# Mutating a helical minibinder against a phage recombinase

A lone lysine stood out as the only charged residue in a site made largely of small and polar loop residues. It belonged to the target, a predicted phage recombinase of the RecA/RadA family from Hyphomicrobiales.

Target sequence, possibly a single domain: MKNFVQPGCNITVPAPSGGTVSGKICVIGSLIGIASTTAAQGVDVALVTEGVFRYAKTSALAIAVGDKLYYDATNNLLNKTASGNTLVGTAVAAAANPSDTVDFKLGATTV

Starting binder, 80 residues: SLEAAAKARDFLRALKQIKNNLASANRNEPENREAFREMKRDLKEERKALIDSGELSEEERAEVNRDFNEVMALIDEFLQ

Backbone model:
Amino acid sequence: MKNFVQPGCNITVPAPSGGTVSGKICVIGSLIGIASTTAAQGVDVALVTEGVFRYAKTSALAIAVGDKLYYDATNNLLNKTASGNTLVGTAVAAAANPSDTVDFKLGATTV
Amino acid sequence: SLEAAAKARDFLRALKQIKNNLASANRNEPENREAFREMKRDLKEERKALIDSGELSEEERAEVNRDFNEVMALIDEFLQ
């Protein structure tokens, strides 16, 4: 296949302005992933674009399996509020109110 | 100039992102410490280039220097 470039589960890109942090969600325009390394701007980083991850959430927020999860870049937290935040995936386990983390499948869906 | 002002705004955005990233990073990981040392060097070079251009207003220079100094202090604390 002449137009195949790479599998796409991990995408190598130059780290954006401000750099990346290993294990932190990284948004580059419409590209969304979790940075595999901590890197300064311009240094190549592998973004993981799929998989199930455990990530910090708004503490006083109950989450159910199947909830859409949005990324609050200011606080580095997942929540259920679309306005002002970036859709990053779907909860695959319930999380209590209060609790610290949620397990989610990375990758926006259109259901 | 419009180009110089845009570069200053981009630099301020990068400073904000680095500050946010410092809050998330494990300071005991050697990889993180090395990366923030590199960012410190890059920020020093970029600030110098912006200031030496002579194209920033007094207000723009003050904002650049203020935010730069804050982030440098946070990186120094992280690396301590």
């Amino acid at each position: 296949m002449k137009n195949f470039v790479q599998p796409g589960c991990n995408i190598t890109v130059p780290a954006p302005s401000g750099g990346t942090v290993s294990g932190k969600i990284c948004v580059i325009g419409s590209l969304i992933g979790i940075a595999s390394t901590t890197a300064a701007q311009g240094v190549d980083v592998a973004l993981v674009t799929e998989g199930v991850f455990r990530y910090a959430k708004t503490s006083a927020l109950a989450i159910a399996v199947g909830d859409k999860l949005y990324y609050d870049a200011t606080n580095n937290l997942l929540n259920k509020t679309a306005s002002g935040n970036t859709l990053v995936g779907t909860a695959v386990a319930a999380a209590a109110n209060p609790s610290d983390t949620v397990d989610f499948k990375l990758g926006a869906t259109t259901v | 100039s419009l180009e110089a002002a845009a570069k200053a705004r981009d630099f301020l955005r990068a400073l904000k992102q680095i500050k946010n990233n410092l809050a998330s990073a494990n300071r005991n990981e050697p990889e993180n410490r090395e990366a923030f040392r590199e960012m410190k060097r890059d920020l020093k070079e970029e600030r110098k280039a912006l200031i030496d251009s002579g194209e920033l207003s007094e207000e723009e220079r003050a904002e650049v220097n203020r935010d730069f100094n804050e982030v440098m202090a946070l990186i120094d604390e992280f690396l301590q």

Every structure and outcome here was computed, and no affinity was measured.

In the starting model, binder helix 1 lay against target Gly18, Gly19, Val21, Lys24 and Asn76, while helix 2 followed the target loop from Thr37 to Ala40. Each mutant was built from and compared with the template, the best design up to that point. All mutations were in the binder.

## Mutant 1

Serine 24 to asparagine, alanine 25 to glutamine, glutamate 38 to leucine and methionine 39 to glutamine, when placed in the template, shifted predicted binding sharply downward. Binder Ser24 had hydrogen-bonded to target Asn76, Ala25 had rested on target Val21, and Glu38 and Met39 had covered target Ala40. The mutant could not be placed reliably, and no single mutation could be blamed.

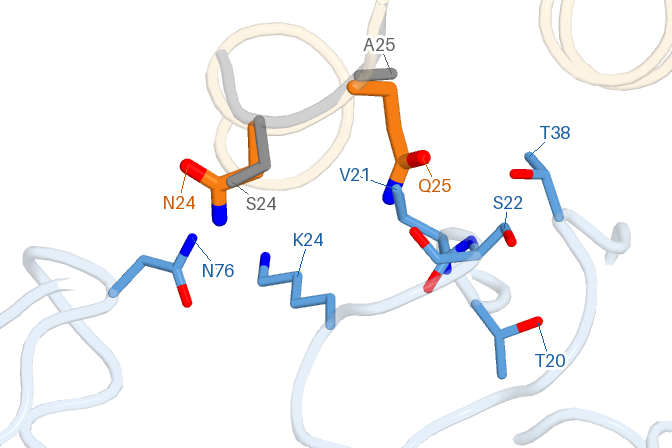
Serine 24 to asparagine and alanine 25 to glutamine overlaid on the template pose, with old side chains gray, new ones orange and target residues, including Val21, Lys24 and Asn76, blue. Here and below, any dashes link polar atoms that lie close in one sampled model; the discussion ignores those that don't recur across predictions.

## Mutant 2

Predicted affinity following asparagine 21 to glutamate, serine 24 to lysine, asparagine 32 to aspartate and alanine 35 to serine turned out far lower. Binder Asn21 had hydrogen-bonded to target Lys24 and the backbone of target Gly18 and Gly19. No dependable complex emerged. Glutamate cannot donate hydrogen bonds as an amide does, and the new lysine may have repelled the target's.

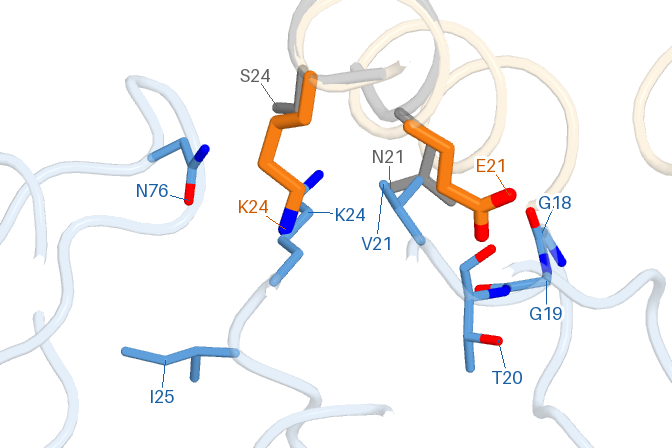
Asparagine 21 to glutamate and serine 24 to lysine on the template pose, beside target Gly18, Gly19 and Lys24.

## Mutant 3

Modelled engagement of the target by the asparagine 32 to aspartate mutant intensified greatly. Like the asparagine, binder Asp32 lay against target Thr38 and hydrogen-bonded to it, while binder Ala35 gained contact with target Ala39. A carboxylate may have accepted the threonine's hydrogen bond better, though the similar contacts hardly explained so large a gain. This mutant became the template.

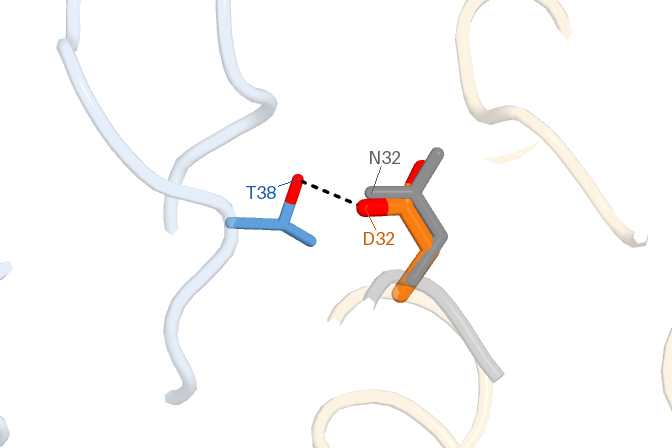
Asparagine 32 to aspartate beside target Thr38.

## Mutant 4

With alanine 8 to valine, arginine 13 to lysine, serine 24 to leucine and leucine 43 to serine, affinity was expected to decrease steeply. Of these binder residues, only Ser24 had held a steady contact, its hydrogen bond to target Asn76. Leucine's side chain could not supply that bond, a possible cause, although the mutant's placement was uncertain.

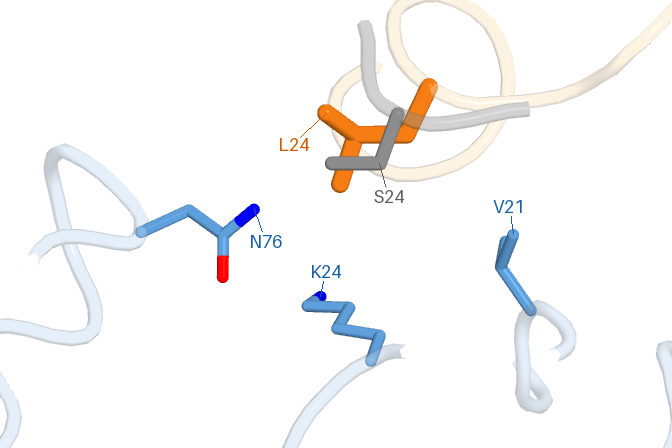
Serine 24 to leucine near target Val21, Lys24 and Asn76.

## Mutant 5

Alanine 14 to leucine, glutamine 17 to arginine, asparagine 20 to aspartate and serine 24 to glycine brought a large loss in predicted complex formation. Binder Gln17 had leaned on target Gly18, and Asn20 had hydrogen-bonded to target Lys24 and the backbone of target Ala73 and Thr74. The binding mode was unresolved, but aspartate lacks the amide donor, and glycine may have loosened the helix.

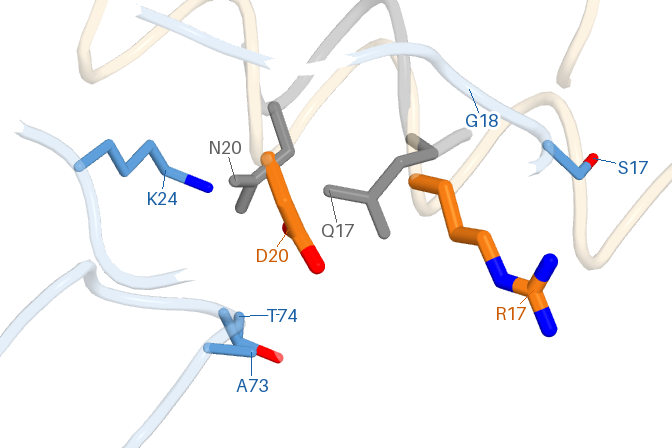
Asparagine 20 to aspartate and glutamine 17 to arginine near target Gly18, Lys24, Ala73 and Thr74.

## Mutant 6

Placing glutamine 17 to phenylalanine, isoleucine 18 to methionine, glutamate 31 to alanine and methionine 39 to valine in the template shifted computed binding very unfavorably. Binder Gln17 and Ile18 had covered target Gly18, Glu31 had hydrogen-bonded to the target's Thr38 backbone, and Met39 had met target Ala40. Disturbing both helices together perhaps explained why no convincing arrangement remained.

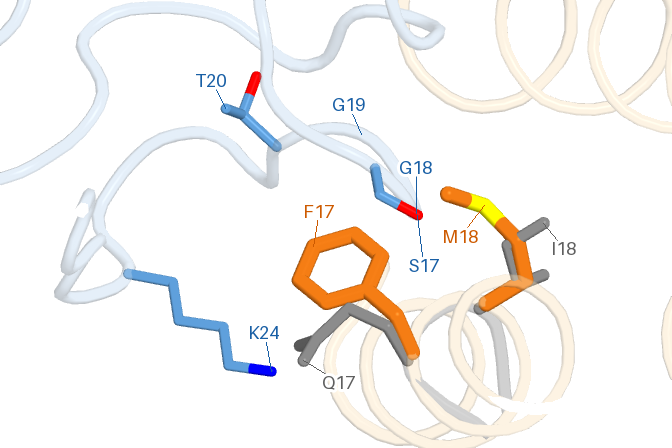
Glutamine 17 to phenylalanine and isoleucine 18 to methionine on the template pose, by target Ser17, Gly18 and Gly19.

## Mutant 7

After arginine 13 to lysine, alanine 23 to lysine, serine 24 to glutamine and alanine 73 to aspartate, predicted affinity came out much lower. Among these, only binder Ser24 had consistently touched the target, at Asn76. Glutamine may have carried its polar group past that partner, but the model was too uncertain to show this.

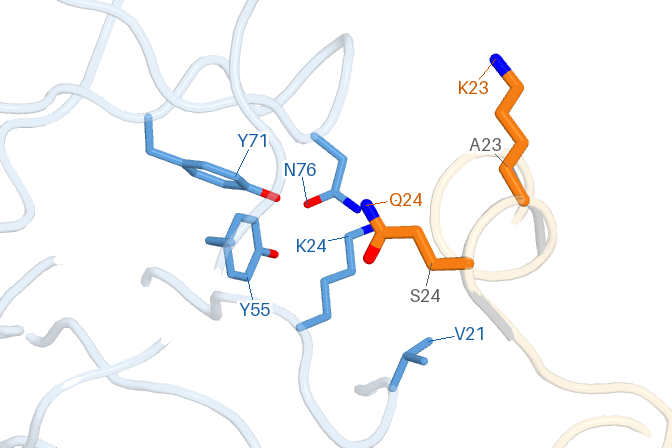
Serine 24 to glutamine and alanine 23 to lysine on the template pose, near target Lys24, Tyr71 and Asn76.

## Mutant 8

Predicted engagement waned severely with isoleucine 18 to methionine, phenylalanine 36 to tyrosine, glutamate 38 to valine and aspartate 42 to leucine. Binder Ile18 had sat on target Gly18 and Glu38 on target Ala40, while the other two only grazed the target. No trustworthy complex formed. Altered packing or valine's poor fit in helices could have contributed.

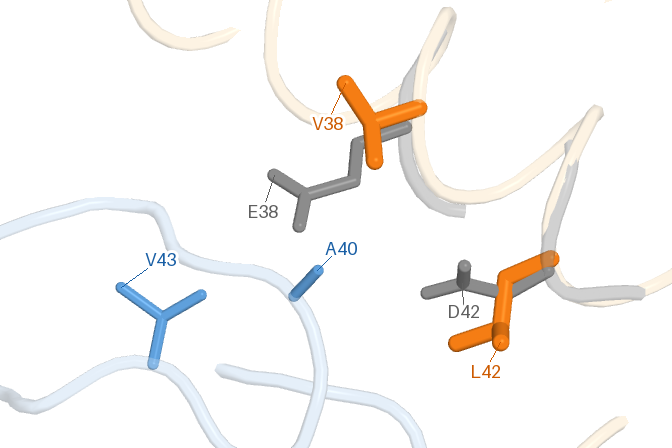
Aspartate 42 to leucine and glutamate 38 to valine on the template pose, near target Ala40 and Val43.

## Mutant 9

Given aspartate 10 to serine, alanine 14 to leucine, asparagine 21 to tyrosine and methionine 39 to asparagine, affinity was predicted to fall sharply. Binder Asn21 had fitted between the target's glycine pair, Val21 and Lys24, and Met39 had offered target Ala40 a nonpolar surface. Tyrosine was plausibly too bulky and asparagine too short and polar for those roles, though the geometry stayed undetermined.

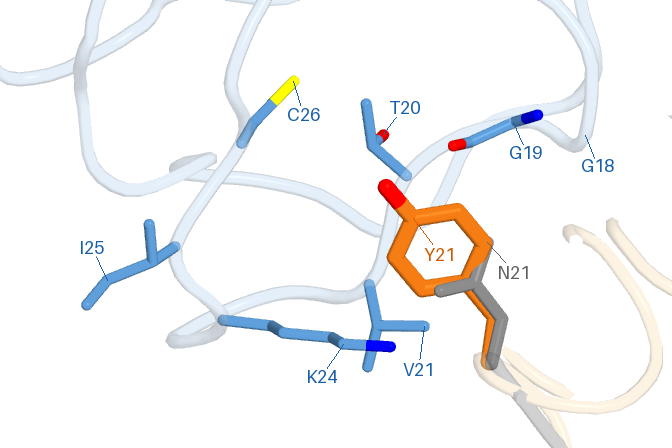
Asparagine 21 to tyrosine on the template pose, among target Gly18, Gly19, Val21 and Lys24.

## Mutant 10

For isoleucine 18 to asparagine, serine 24 to alanine, alanine 25 to glycine and alanine 35 to isoleucine, the computed consequence was a heavy loss of binding. Binder Ala35 had nestled against target Thr38 and Ala39, where a branched side chain may not have fitted. The hydroxyl facing target Asn76 also disappeared, and the mutant found no clear orientation.

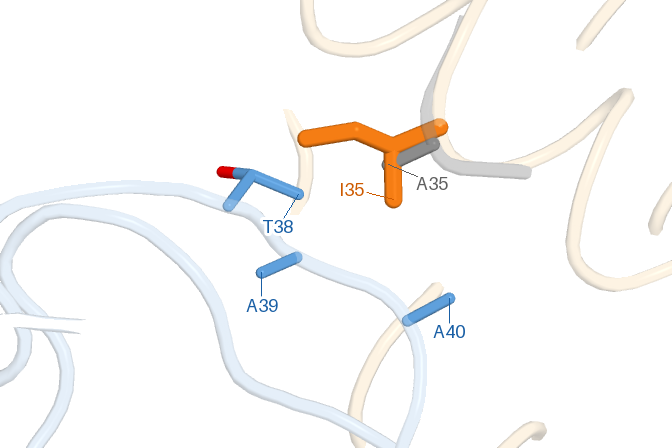
Alanine 35 to isoleucine on the template pose, against target Thr38, Ala39 and Ala40.

## Mutant 11

Asparagine 20 to threonine, asparagine 21 to leucine, alanine 35 to glycine and leucine 74 to alanine, once in the template, moved predicted binding far downward. Both binder asparagines had hydrogen-bonded to target Lys24 and to target backbone, so losing their amides was a likely cost. Binder Leu74 had no lasting target contact but may have supported the fold. No reliable placement resulted.

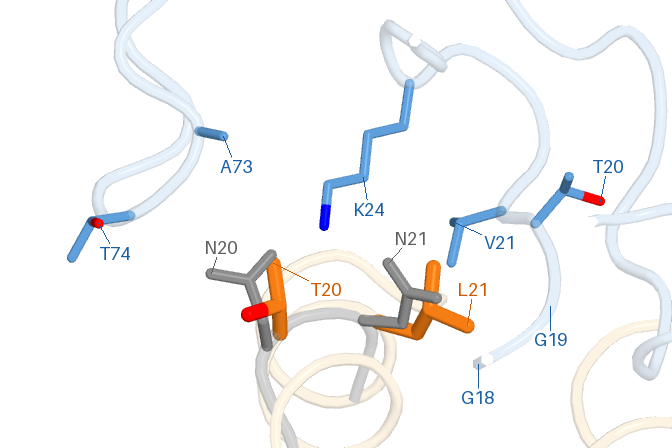
Asparagine 21 to leucine and asparagine 20 to threonine on the template pose, near target Gly18, Lys24 and Ala73.

## Mutant 12

Computed affinity following aspartate 42 to lysine turned out essentially unchanged. Binder Asp42 had only brushed target Ala40, whereas lysine reached the backbone of target Gln41 with a hydrogen bond. The cost of ordering a flexible side chain may have offset that bond. The template kept its aspartate.

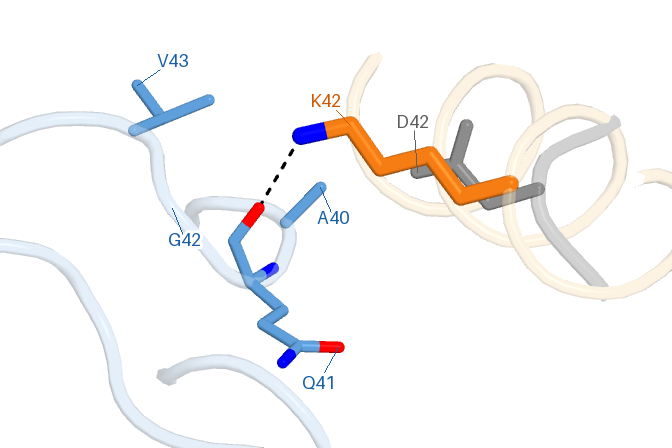
Aspartate 42 to lysine beside target Ala40, Gln41 and Val43.

## Mutant 13

Modelled engagement by the alanine 14 to serine mutant waned drastically. Binder Ala14 had made only glancing contact with target Ser17 and Gly18, yet the mutant had no well-defined pose. The contacts did not explain this. Serine's weaker helix preference or the cost of dehydrating its hydroxyl may have mattered.

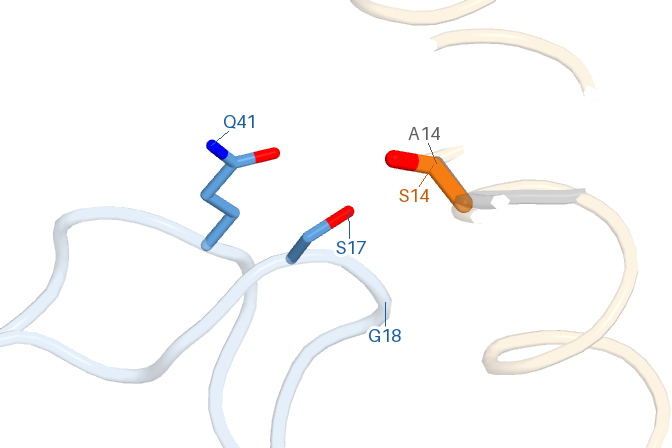
Alanine 14 to serine on the template pose, near target Ser17, Gly18 and Gln41.

## Mutant 14

With alanine 23 to lysine, glutamate 34 to arginine, aspartate 42 to lysine and leucine 43 to serine, affinity was expected to increase. Binder Lys42 lay along target Gln41 and hydrogen-bonded to its backbone, Ser43 newly skimmed the same residue, and Ala14 settled onto target Ser17. Binder positions 23 and 34 still made no steady contact. Because Lys42 alone had been neutral, the gain apparently needed at least one other mutation. All four were carried forward.

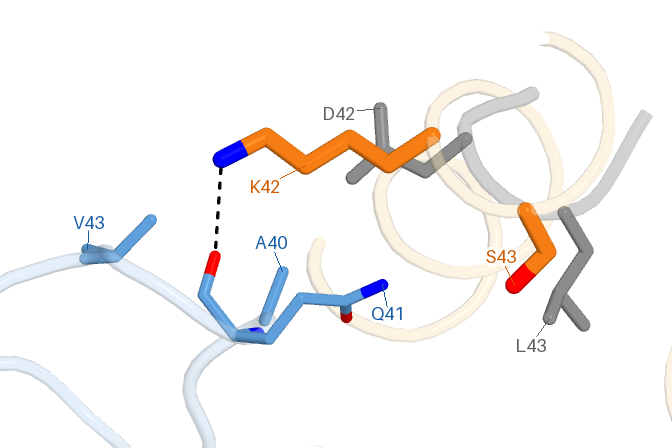
Aspartate 42 to lysine and leucine 43 to serine beside target Ala40, Gln41 and Val43.

## Mutant 15

Serine 24 to aspartate brought a gain in predicted complex formation. Binder Asp24 kept serine's hydrogen bond to target Asn76, added a salt bridge to target Lys24 and pressed against both. Elsewhere, binder Ala25 closed onto target Val21, and binder Glu46 hydrogen-bonded to target Gln41. Pairing the lysine's charge without giving up the existing bond probably accounted for the gain. This mutant became the template.

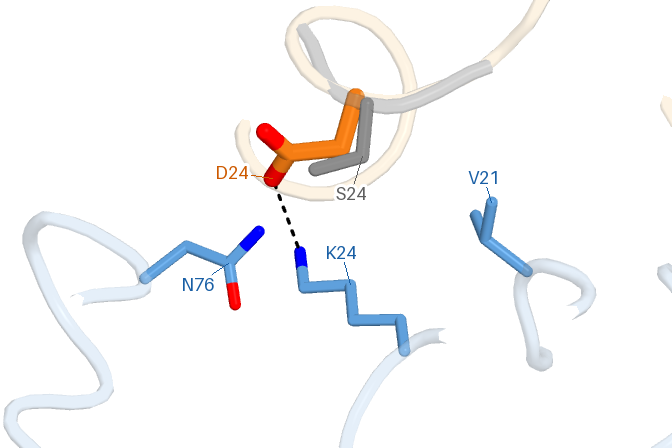
Serine 24 to aspartate with target Val21, Lys24 and Asn76.

## Mutant 16

Aspartate 24 to tyrosine, when placed in the template, shifted predicted binding unfavorably. Tyrosine still rested on target Lys24 and Asn76 and hydrogen-bonded to the backbone of target Asn75. However, the salt bridge and the bond to Asn76 vanished, as did the contacts of binder Ala25 and Glu46. The position evidently had room for a ring, but charge seemed to serve it better, and Asp24 stayed.

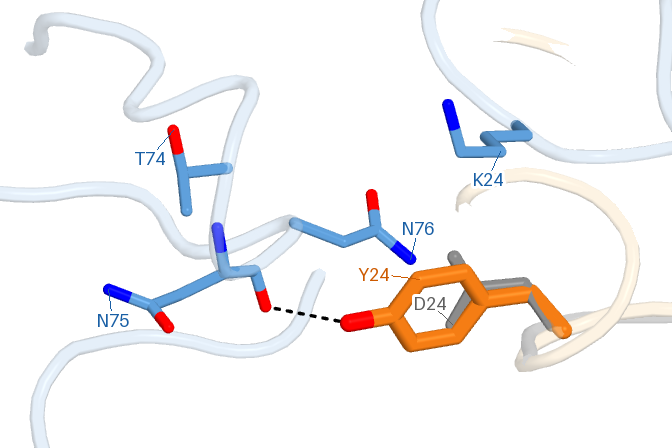
Aspartate 24 to tyrosine with target Lys24, Asn75 and Asn76.

## Mutant 17

Predicted affinity after alanine 25 to threonine, glutamate 31 to arginine, alanine 35 to leucine and glutamate 46 to tryptophan proved far lower. Binder Ala25 had met target Val21, Glu31 and Ala35 had lined the target loop around Thr38, and Glu46 had hydrogen-bonded to target Gln41. Every replacement was larger, so crowding was plausible, but no credible complex was available to confirm it.

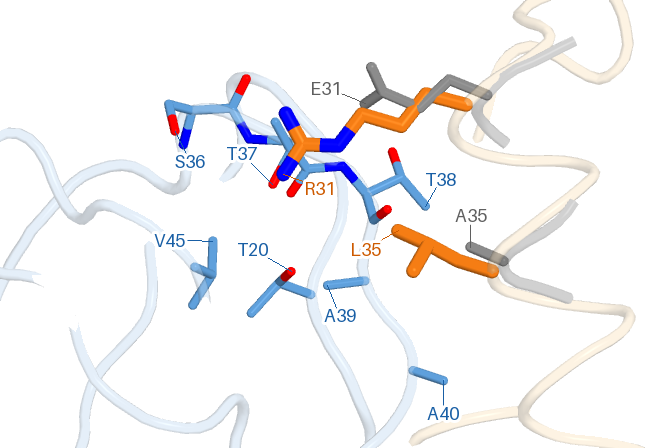
Alanine 35 to leucine and glutamate 31 to arginine on the template pose, along target Thr37, Thr38 and Ala39.

## The resulting design and the target's preferences

Mutant 15 was the best design overall, with a confidently modelled interface and far better predicted binding than the start. It carried alanine 23 to lysine, serine 24 to aspartate, asparagine 32 to aspartate, glutamate 34 to arginine, aspartate 42 to lysine and leucine 43 to serine.

Final sequence: SLEAAAKARDFLRALKQIKNNLKDANRNEPEDRRAFREMKRKSKEERKALIDSGELSEEERAEVNRDFNEVMALIDEFLQ

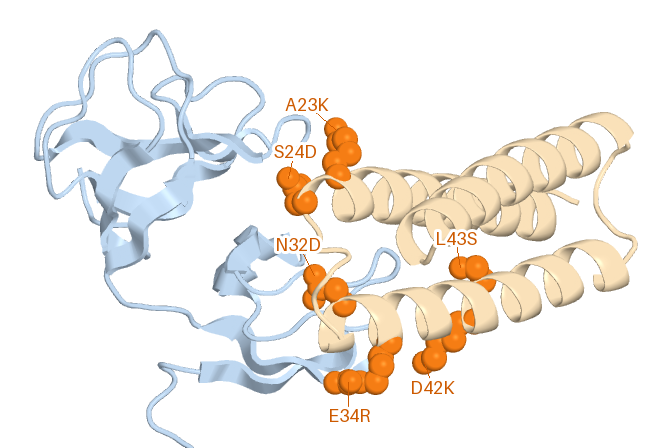
The whole final complex, with the target pale blue, the binder pale orange and side chains differing from the start as orange spheres.

The predictions most clearly favored short acidic side chains at two binder positions: Asp32 against target Thr38, and Asp24 against target Lys24 and Asn76. They also strongly preferred alanine to serine at binder position 14.

Other preferences rested on grouped mutations and were less certain. On helix 1, the favored designs kept the amides Asn20 and Asn21 for hydrogen bonds to target backbone, with Gln17 and Ile18 covering target Gly18. Small binder residues, Ala25 and Ala35, sat at close approaches. On helix 2, Glu31, Phe36, Glu38 and Met39 followed the target loop from Thr37 to Ala40, and the long, charged Lys42 and Glu46 reached target Gln41.

The predictions argued against trading the binder's Asp24 salt bridge for aromatic packing, and against combinations that replaced its paired asparagines or enlarged its interface alanines.